# Editing a minibinder for a PepSY-like protein

How does a helical binder grip a surface where greasy side chains, charges and backbone polar groups sit side by side? Covering the greasy parts is useful, but any polar group stripped of its water needs a new partner. That is the problem posed by this site on a Bacteroidales beta-lactamase-inhibitor-like, PepSY-like protein.

Target sequence: MKRVIMIMAIATSVSFATQAINPVEKTINPQEVVTQDEFVVIEVKDLPAPVVESIRKTYAESVIKKAFVTQTEKKIYKVIIVTADQKEVTVLLNEKGEVVE

Starting binder: QPPLSDKEIRKIAVRAVRMLQDGESEDSTANFLRDVLDEAGARGADKRYFFRKLFEDAKELTDDSDYLEQIKRVLKKV

This is the structural model for those sequences.
């Protein structure tokens, strides 16, 4: 059914965006199985102001290409930035806009 | 007056896309680009090259078709 295919495609997109989801048993699972898929895609406009400000100060000639956030209590934002030199840089920041290691 | 270099155009493209990401209007973004072209004295073929190169740069800066369509509309205003 074409309608079913469309629904499945939409769910697949959401699922990939929250592939962190499948994952898991997430918060209760103590295993490595939850580690890598914690991030969910978000729109650039939904980034906290301190995060955007930090990026604008650090990467003066850059554009935010993509953004992600963890589904954890202490949120970590993953931001992919493209510089004027056409290089992609991935930065992890907390809600305060501080770079995390 | 020398034409804008490719490096300069890329920096301008970055700024234009950033303005849209920061919620600035298409009219404000067009005013910025118009001011850049006026300052550079870009006309005719130089202006056409600027439009072409700026859009090519924008395609490398974002995969979001909404921003690319906004850039197209902005360039039509300039």
């Amino acid at each position: 059914m074409k309608r079913v295919i469309m629904i499945m495609a939409i769910a697949t997109s959401v699922s990939f965006a929250t592939q962190a989801i499948n994952p898991v048993e997430k918060t209760i699972n103590p295993q490595e199985v939850v580690t890598q898929d914690e991030f969910v895609v978000i729109e650039v406009k939904d980034l906290p102001a301190p995060v955007v400000e930090s990026i604008r100060k650090t990467y003066a000639e850059s554009v935010i290409k993509k953004a992600f956030v963890t589904q954890t209590e202490k949120k970590i934002y993953k931001v992919i930035i493209v510089t004027a030199d056409q290089k992609e840089v991935t930065v992890l920041l907390n809600e305060k806009g501080e770079v995390v290691e | 007056q020398p034409p804008l270099s490719d490096k300069e155009i890329r920096k301008i493209a970055v700024r234009a896309v950033r303005m849209l990401q920061d919620g600035e209007s298409e009219d404000s973004t067009a005013n910025f680009l118009r001011d850049v072209l006026d300052e550079a004295g870009a006309r005719g073929a130089d202006k056409r090259y600027f439009f072409r190169k700026l859009f090519e740069d924008a395609k490398e800066l974002t995969d979001d078709s909404d921003y690319l369509e906004q850039i197209k509309r902005v360039l039509k205003k300039v």

Every structure and every verdict on binding here is computed, and nothing was measured.

The binder's first helix lies across the target's Ser62–Ile64 strand, reaching from Ala84 and Gln86 at one end to Arg56 at the other. Its third helix and the following loop meet the target's Val63, Val82 and Lys65. Each trial changes the template, meaning the best design so far, and is judged against it.

## Trial 1: R10K, V14Q, R18H, D63E

What do four polar replacements do? The binder's Arg10 and Arg18 hydrogen-bond to the target's backbone at Ala84 and Ala60, respectively. Its Val14 rests on the target's Val63 and neighbors, and its Asp63 touches the target's Lys65.

The variant ranks worse. The calculation cannot place it reliably, so no contacts explain the result.

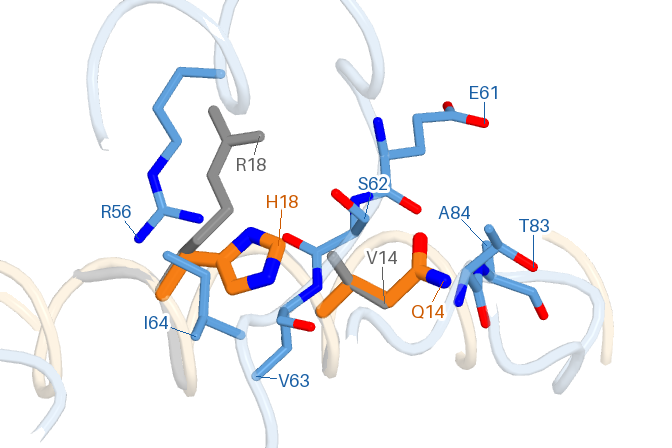
R18H and V14Q near the target's Arg56, Val63 and Ala84, with old side chains gray, new ones orange and target residues blue. Here and below, any dashes link polar atoms that lie close in one sampled model; the discussion ignores those that don't recur across predictions.

## Trial 2: Q21W, E60S, L61Y

Is there room for two aromatic rings and a serine? The binder's Gln21 hydrogen-bonds to the target's Arg56 and Ile64 backbone. Binder Glu60 grazes the target's Lys65 and Val82, while binder Leu61 covers the target's Val63 and Val82.

Predicted binding is much weaker, with no dependable docking arrangement. Crowding is plausible, but no single change can be blamed.

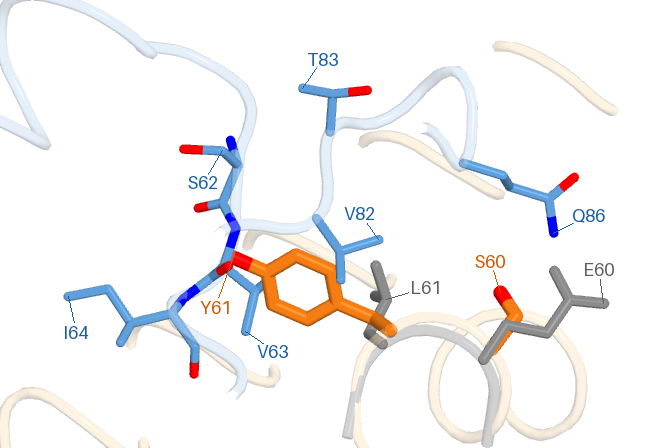
L61Y and E60S near the target's Val63, Val82 and Gln86.

## Trial 3: R10D, K11R, Q21N, L61Y

What if a charge reversal and a shorter amide accompany that tyrosine? The binder's Arg10 touches the target's Ala84 and Gln86, and its Lys11 skims the target's Glu61 and Ala84. Binder Gln21 and Leu61 sit as before.

The calculation strongly disfavors the combination and again cannot settle on a complex. Asparagine may be too short to reach glutamine's partners, though that is not tested alone.

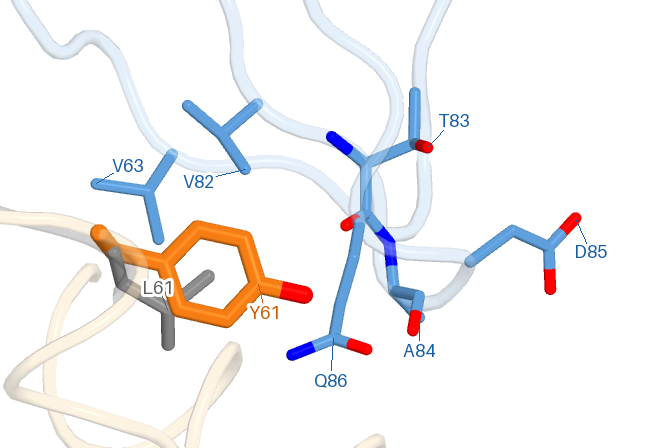
L61Y beside the target's Val63, Val82 and Gln86.

## Trial 4: R10F

Can a ring replace the binder's Arg10, which lies against the target's Ala84 and Gln86 and hydrogen-bonds to the Ala84 backbone?

This design is predicted to bind much more tightly and becomes the template. Binder Phe10 gives up the hydrogen bond, keeps both neighbors and adds the target's Val82. A rigid, nonpolar ring probably covers this patch at less cost than a flexible, charged chain.

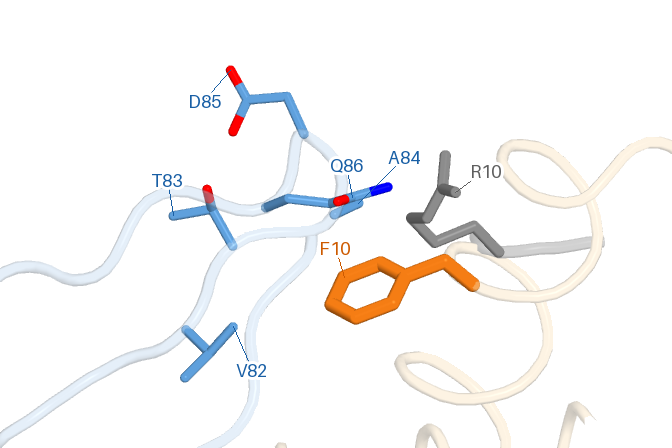
R10F beside the target's Val82, Ala84 and Gln86.

## Trial 5: V14F, V17I, E60D

How do two larger hydrophobic residues and a shorter acid fare? The binder's Val14 contacts the target's Ser62, Val63 and Ala84, and its Val17 also meets Val63. Binder Glu60 hydrogen-bonds through its backbone to the target's Lys65.

The trio ranks better and is carried forward. Binder Phe14 extends to the target's Glu61 and Thr83, binder Ile17 stays on Val63, and binder Asp60 only brushes Lys65 and Val82. The binder's Arg18 and Thr62 gain hydrogen bonds to the target's strand backbone. Fuller coverage of that strand may be the reason, although the three changes share the credit.

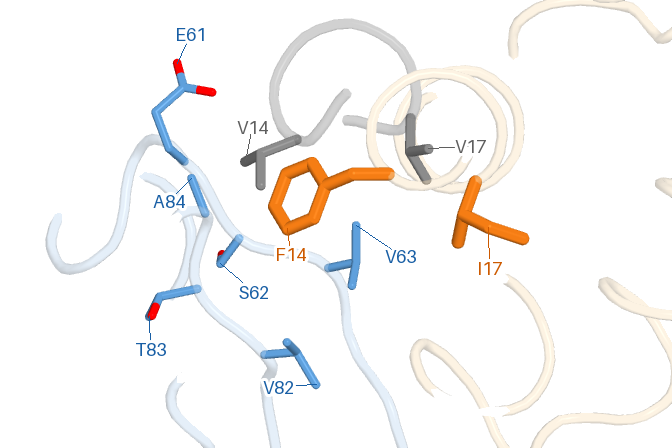
V14F and V17I over the target's Ser62, Val63, Thr83 and Ala84.

## Trial 6: R18N, L61F, D63E, D64E

What follows from shrinking an arginine while enlarging three other residues? The binder's Arg18 lies along the target's Arg56 and bonds to the backbone of Ala60 and Ser62. Binder Leu61 spans the target's Val63 and Val82, binder Asp63 meets the target's Lys65 and Lys66, and binder Asp64 meets the target's Val44.

The result ranks far worse. Binder Asn18 keeps only the Ser62 bond, and binder Phe61 leaves the target's Val63. The binder's Gln21 and Thr62 lose hydrogen bonds too. A new salt bridge from binder Glu63 to the target's Lys66 apparently cannot make up for all this.

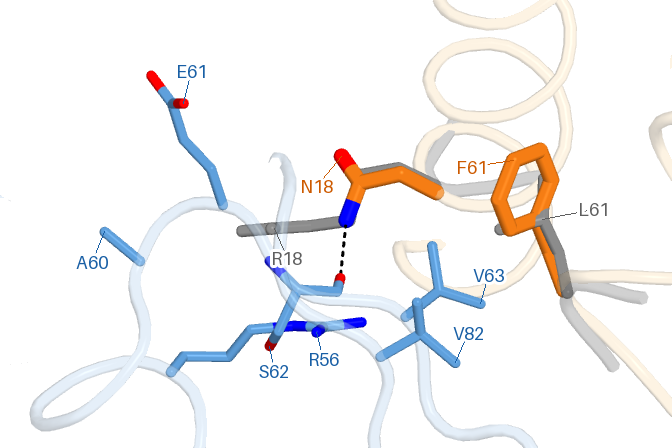
R18N and L61F with the target's Arg56, Ala60, Val63 and Val82.

## Trial 7: L61I

Does it matter if the binder's Leu61, resting on the target's Val63 and Val82, becomes its isomer?

Predicted binding is much weaker. Binder Ile61 holds Val63 but loses Val82, which binder Phe14 now touches, and binder Thr62 loses its bond to the target's Ile64 backbone. Branching nearer the backbone seems to fit poorly among these particular neighbors.

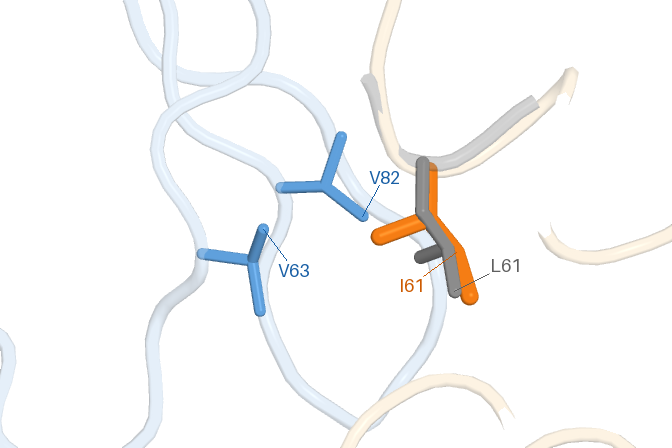
L61I next to the target's Val63 and Val82.

## Trial 8: F10Y, Q21F, D63Y, Y67W

What about aromatic replacements across the interface? The binder's Phe10 now touches just the target's Gln86, and its Gln21 bonds to the target's Arg56 and Ile64. Binder Asp63 lies along the target's Lys65 and Lys66, and binder Tyr67 rests on the target's Val44.

The set is strongly disfavored by the calculation. Binder Tyr10 and Tyr63 keep the old contacts, Trp67 adds the target's Ile64, and Phe21 reaches the target's Val52 and Ile55. Yet glutamine's side-chain hydrogen bonds are gone, and the extra nonpolar contact may not repay them.

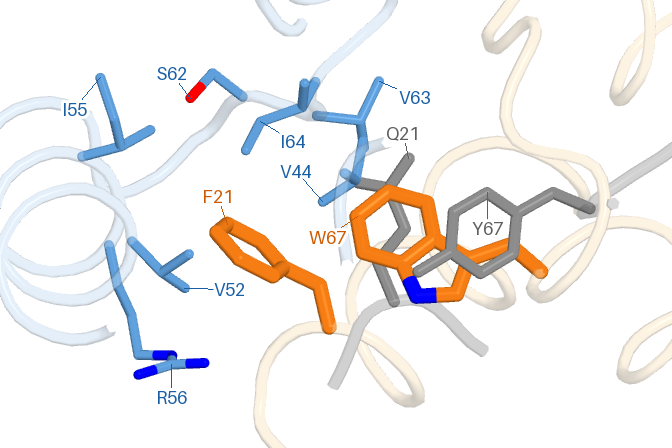
Q21F and Y67W near the target's Val44, Val52, Ile55, Arg56 and Ile64.

## Trial 9: F14H, I17L, L61I, T62V

How does isoleucine at position 61 do in different company? The binder's Phe14 covers the target's Glu61–Val63, Thr83 and Ala84. Binder Ile17 and Leu61 share the target's Val63, with Leu61 also on Val82, and binder Thr62 bonds to the backbone of the target's Ile64 and Lys65.

Predicted binding is stronger, and all four changes enter the template. Binder His14 keeps a broad footprint while hydrogen-bonding to the target's backbone at Val82, Thr83 and Ala84. Binder Leu17 stays on the target's Val63, Ile61 reaches both valines, and Val62 makes only glancing contact.

Histidine's mix of flat ring and polar nitrogens is an attractive explanation, but it is not isolated. A change that hurts alone can still belong to a favored set.

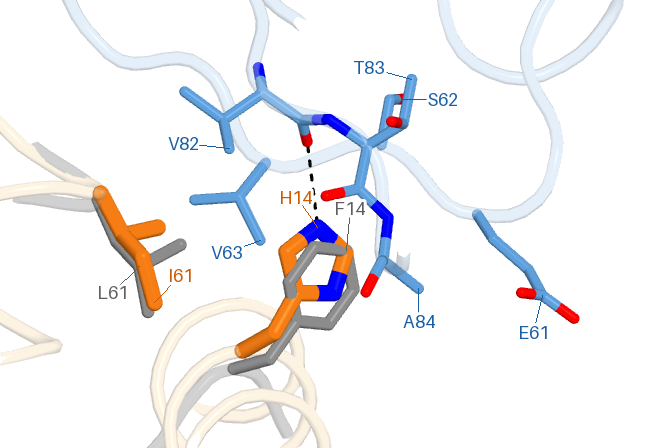
F14H and L61I around the target's Val63, Val82, Thr83 and Ala84.

## Trial 10: F51K, I61K, V62T, E69R

What do three positive charges and a restored threonine bring? The binder's Ile61 covers the target's Val63 and Val82, and its Val62 skims the target's strand. Binder Phe51 and Glu69 have no lasting contact with the target.

This variant is predicted to bind far more weakly. Binder Lys61 leaves the valines for the target's Gln86, and binder His14 loses two backbone bonds, although Thr62 recovers its own. Putting a charge at the greasy patch is a likely cost, and losing Phe51 could also disturb the binder's fold.

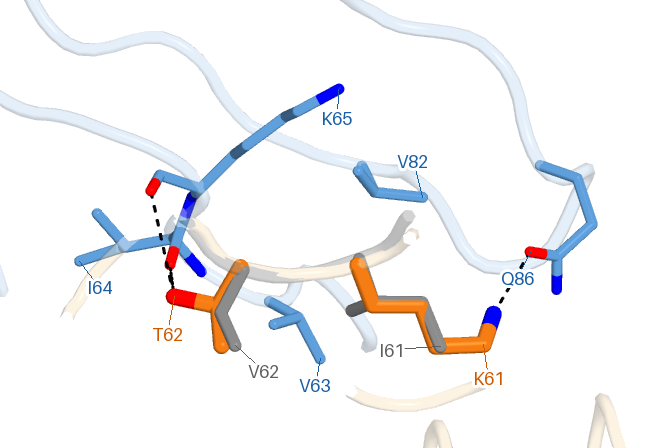
I61K and V62T near the target's Val63, Lys65, Val82 and Gln86.

## Trial 11: H14V, D60E, I61L, V74I

What happens when three starting residues return alongside V74I? The binder's His14 bonds to the target's Val82–Ala84 backbone, its Asp60 backbone bonds to the target's Lys65, and its Ile61 covers both target valines. Binder Val74 makes no steady contact.

The calculation disfavors this design. Binder Glu60 keeps the Lys65 bond, but Leu61 touches only the target's Val82. Binder Val14 covers less and cannot hydrogen-bond through its side chain, which probably contributes.

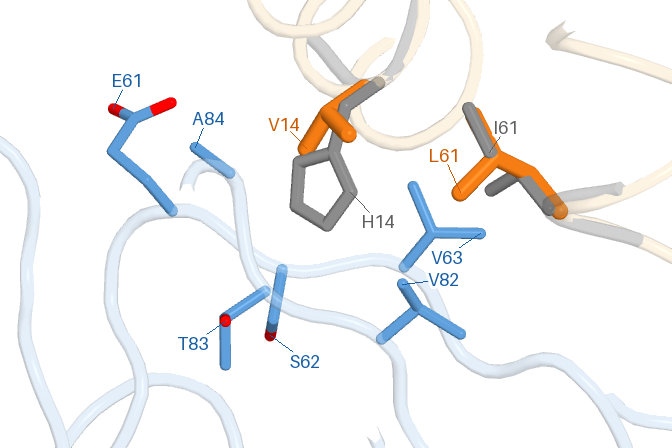
H14V and I61L by the target's Val63, Val82 and Ala84.

## Trial 12: Q21I

Can isoleucine stand in for the binder's Gln21, which touches the target's Val63 and Ile64 and bonds to Arg56 and the Ile64 backbone?

It ranks far worse. Binder Ile21 keeps only the Val63 contact, and the binder's His14, Leu17 and Ile61 each lose an interaction. The amide's two hydrogen bonds appear to help seat the whole helix.

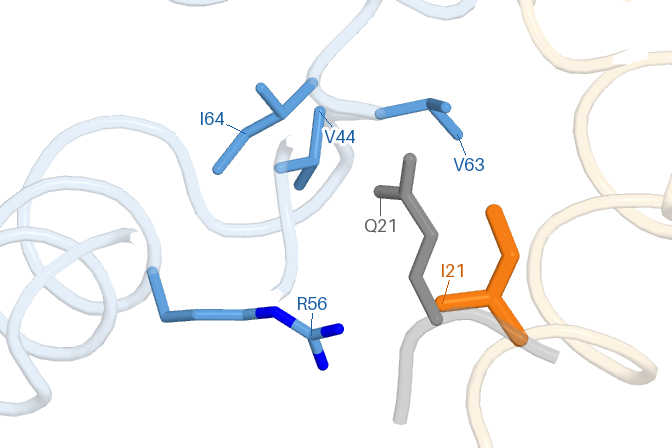
Q21I near the target's Arg56, Val63 and Ile64.

## Trial 13: K11T, D22E, D60E

How do two longer acids and a threonine compare? The binder's Lys11 grazes the target's Ala84, its Asp22 forms a salt bridge with the target's Arg56, and its Asp60 backbone bonds to the target's Lys65.

Predicted binding is weaker. Binder Thr11 has no steady partner and Glu60 keeps its bond, but Glu22 loses the salt bridge. Binder Arg18 also leaves the target's Arg56 and Ser62. Aspartate may be the length needed to balance the two neighboring arginines.

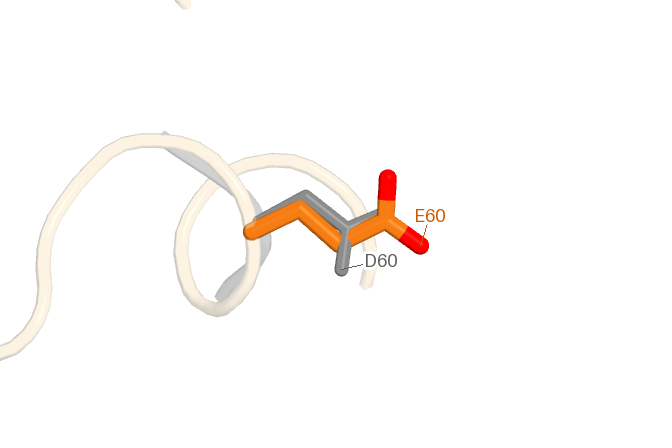
A close view of D60E on the binder.

## Trial 14: D60W

Does the side chain matter at the binder's Asp60, whose bond to the target's Lys65 comes from its backbone?

With tryptophan there, the design ranks far worse and has no trustworthy placement. Contacts cannot explain this, though added bulk or the loss of an acid near a lysine could.

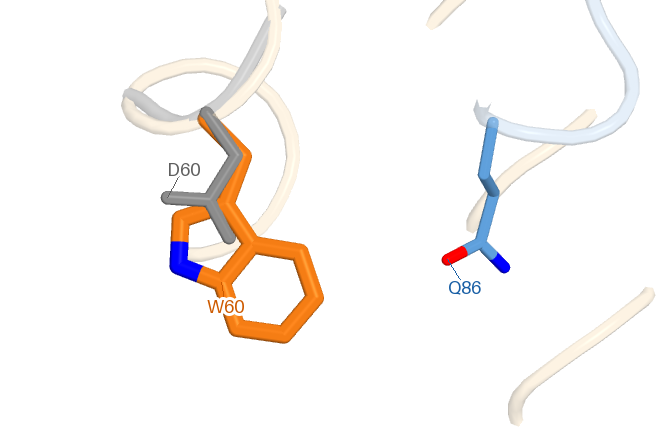
D60W with the target's Gln86.

## Trial 15: H14Y, D22E, D63W

What do two larger rings and a longer acid offer? The binder's His14 bonds to the target's Val82–Ala84 backbone. Binder Asp22 and Asp63 form salt bridges with the target's Arg56 and Lys66, respectively.

The calculation strongly disfavors the trio. Binder Tyr14 makes plenty of backbone bonds, but both salt bridges vanish and binder Arg18 again leaves the target's Arg56. The lost charge pairs are plausible causes, so tyrosine itself is hard to judge.

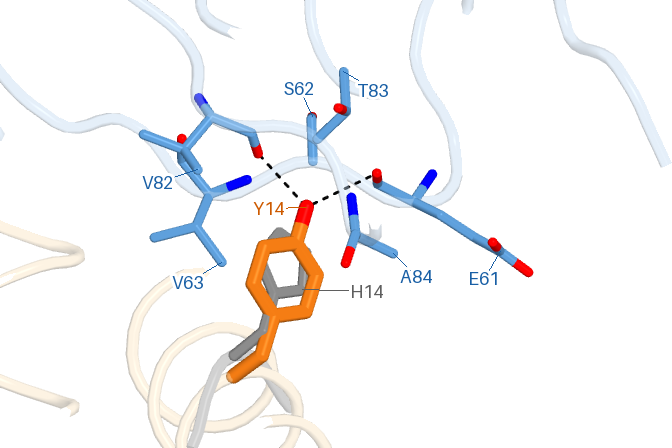
H14Y among the target's Glu61, Val63, Val82 and Ala84.

## Trial 16: R18I, Q21L, I61L

Can branched hydrocarbons serve at all three positions? The binder's Arg18 and Gln21 both contact the target's Arg56 and bond to its backbone nearby, while binder Ile61 covers the target's Val63 and Val82.

Predicted binding is far weaker, and no reliable complex emerges. Removing two hydrogen-bonding side chains may leave the helix poorly anchored.

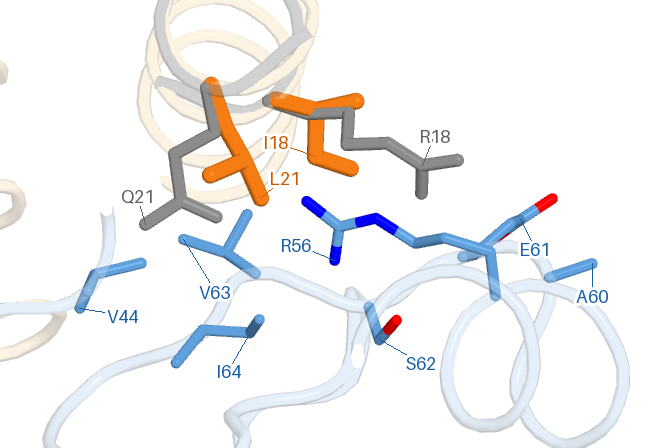
R18I and Q21L near the target's Arg56, Ala60, Ser62 and Ile64.

## Trial 17: F10S, H14Y, Q21W, I61Y

What if one ring goes and three large ones arrive? The binder's Phe10 touches the target's Gln86, and its His14 bonds to the target's Val82–Ala84 backbone. Binder Gln21 links the target's Arg56 and Ile64, and binder Ile61 covers the two target valines.

This design ranks far worse. Its position on the target is too uncertain to separate the four effects.

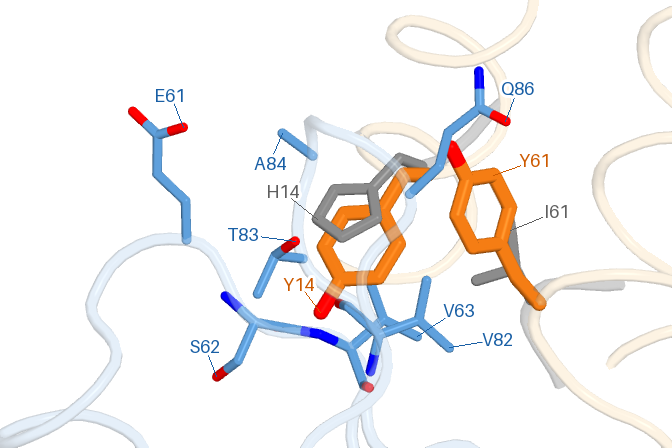
H14Y and I61Y near the target's Val63, Val82, Ala84 and Gln86.

## Trial 18: Q21M

Can methionine, similar in length, replace the binder's Gln21 between the target's Arg56 and Ile64?

The variant is predicted to bind much more weakly. Binder Met21 still touches the target's Val63 and Ile64 but makes neither hydrogen bond, and binder His14 loses its bond to the target's Thr83. Size alone seems insufficient here.

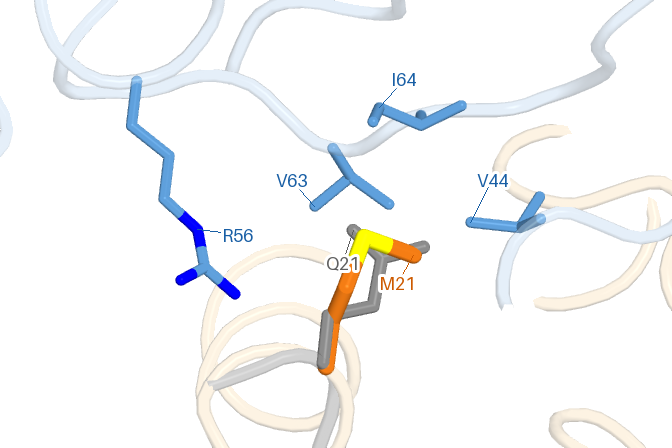
Q21M beside the target's Arg56, Val63 and Ile64.

## What this target wants

The best design comes from trial 9 and carries R10F, V14H, V17L, E60D, L61I and T62V relative to the start. It ranks far better than the starting binder, with a confidently predicted interface.

Final binder: QPPLSDKEIFKIAHRALRMLQDGESEDSTANFLRDVLDEAGARGADKRYFFRKLFEDAKDIVDDSDYLEQIKRVLKKV

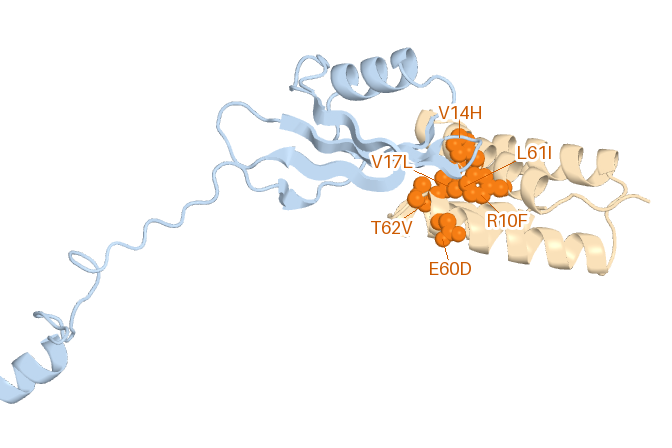
The final complex, with the target pale blue, the binder pale orange and changed side chains as orange spheres.

The predictions favor nonpolar cover surrounded by well-placed polar groups. Binder positions 17 and 61 suit aliphatic residues over the target's Val63, with 61 also reaching Val82, and the choice of isomer at 61 appears to depend on its neighbors. Phenylalanine is strongly favored over arginine at binder position 10, beside the target's Gln86. At position 14, the favored designs carry a ring, and the best has a histidine that bonds to the target's Val82–Ala84 backbone.

The clearest polar preference is for binder Gln21, which links the target's Arg56 and Ile64 backbone. Every design that replaces it ranks far worse, including two single changes. With less direct evidence, the predictions also favor keeping binder Arg18 for its backbone bonds, and binder Asp22 and Asp63 opposite the target's Arg56 and Lys66.

They argue against hydrophobic residues at binder position 21 and tryptophan at 60. Aromatic or charged residues at 61 and glutamate at 22 also appear only in disfavored designs, though always alongside other changes.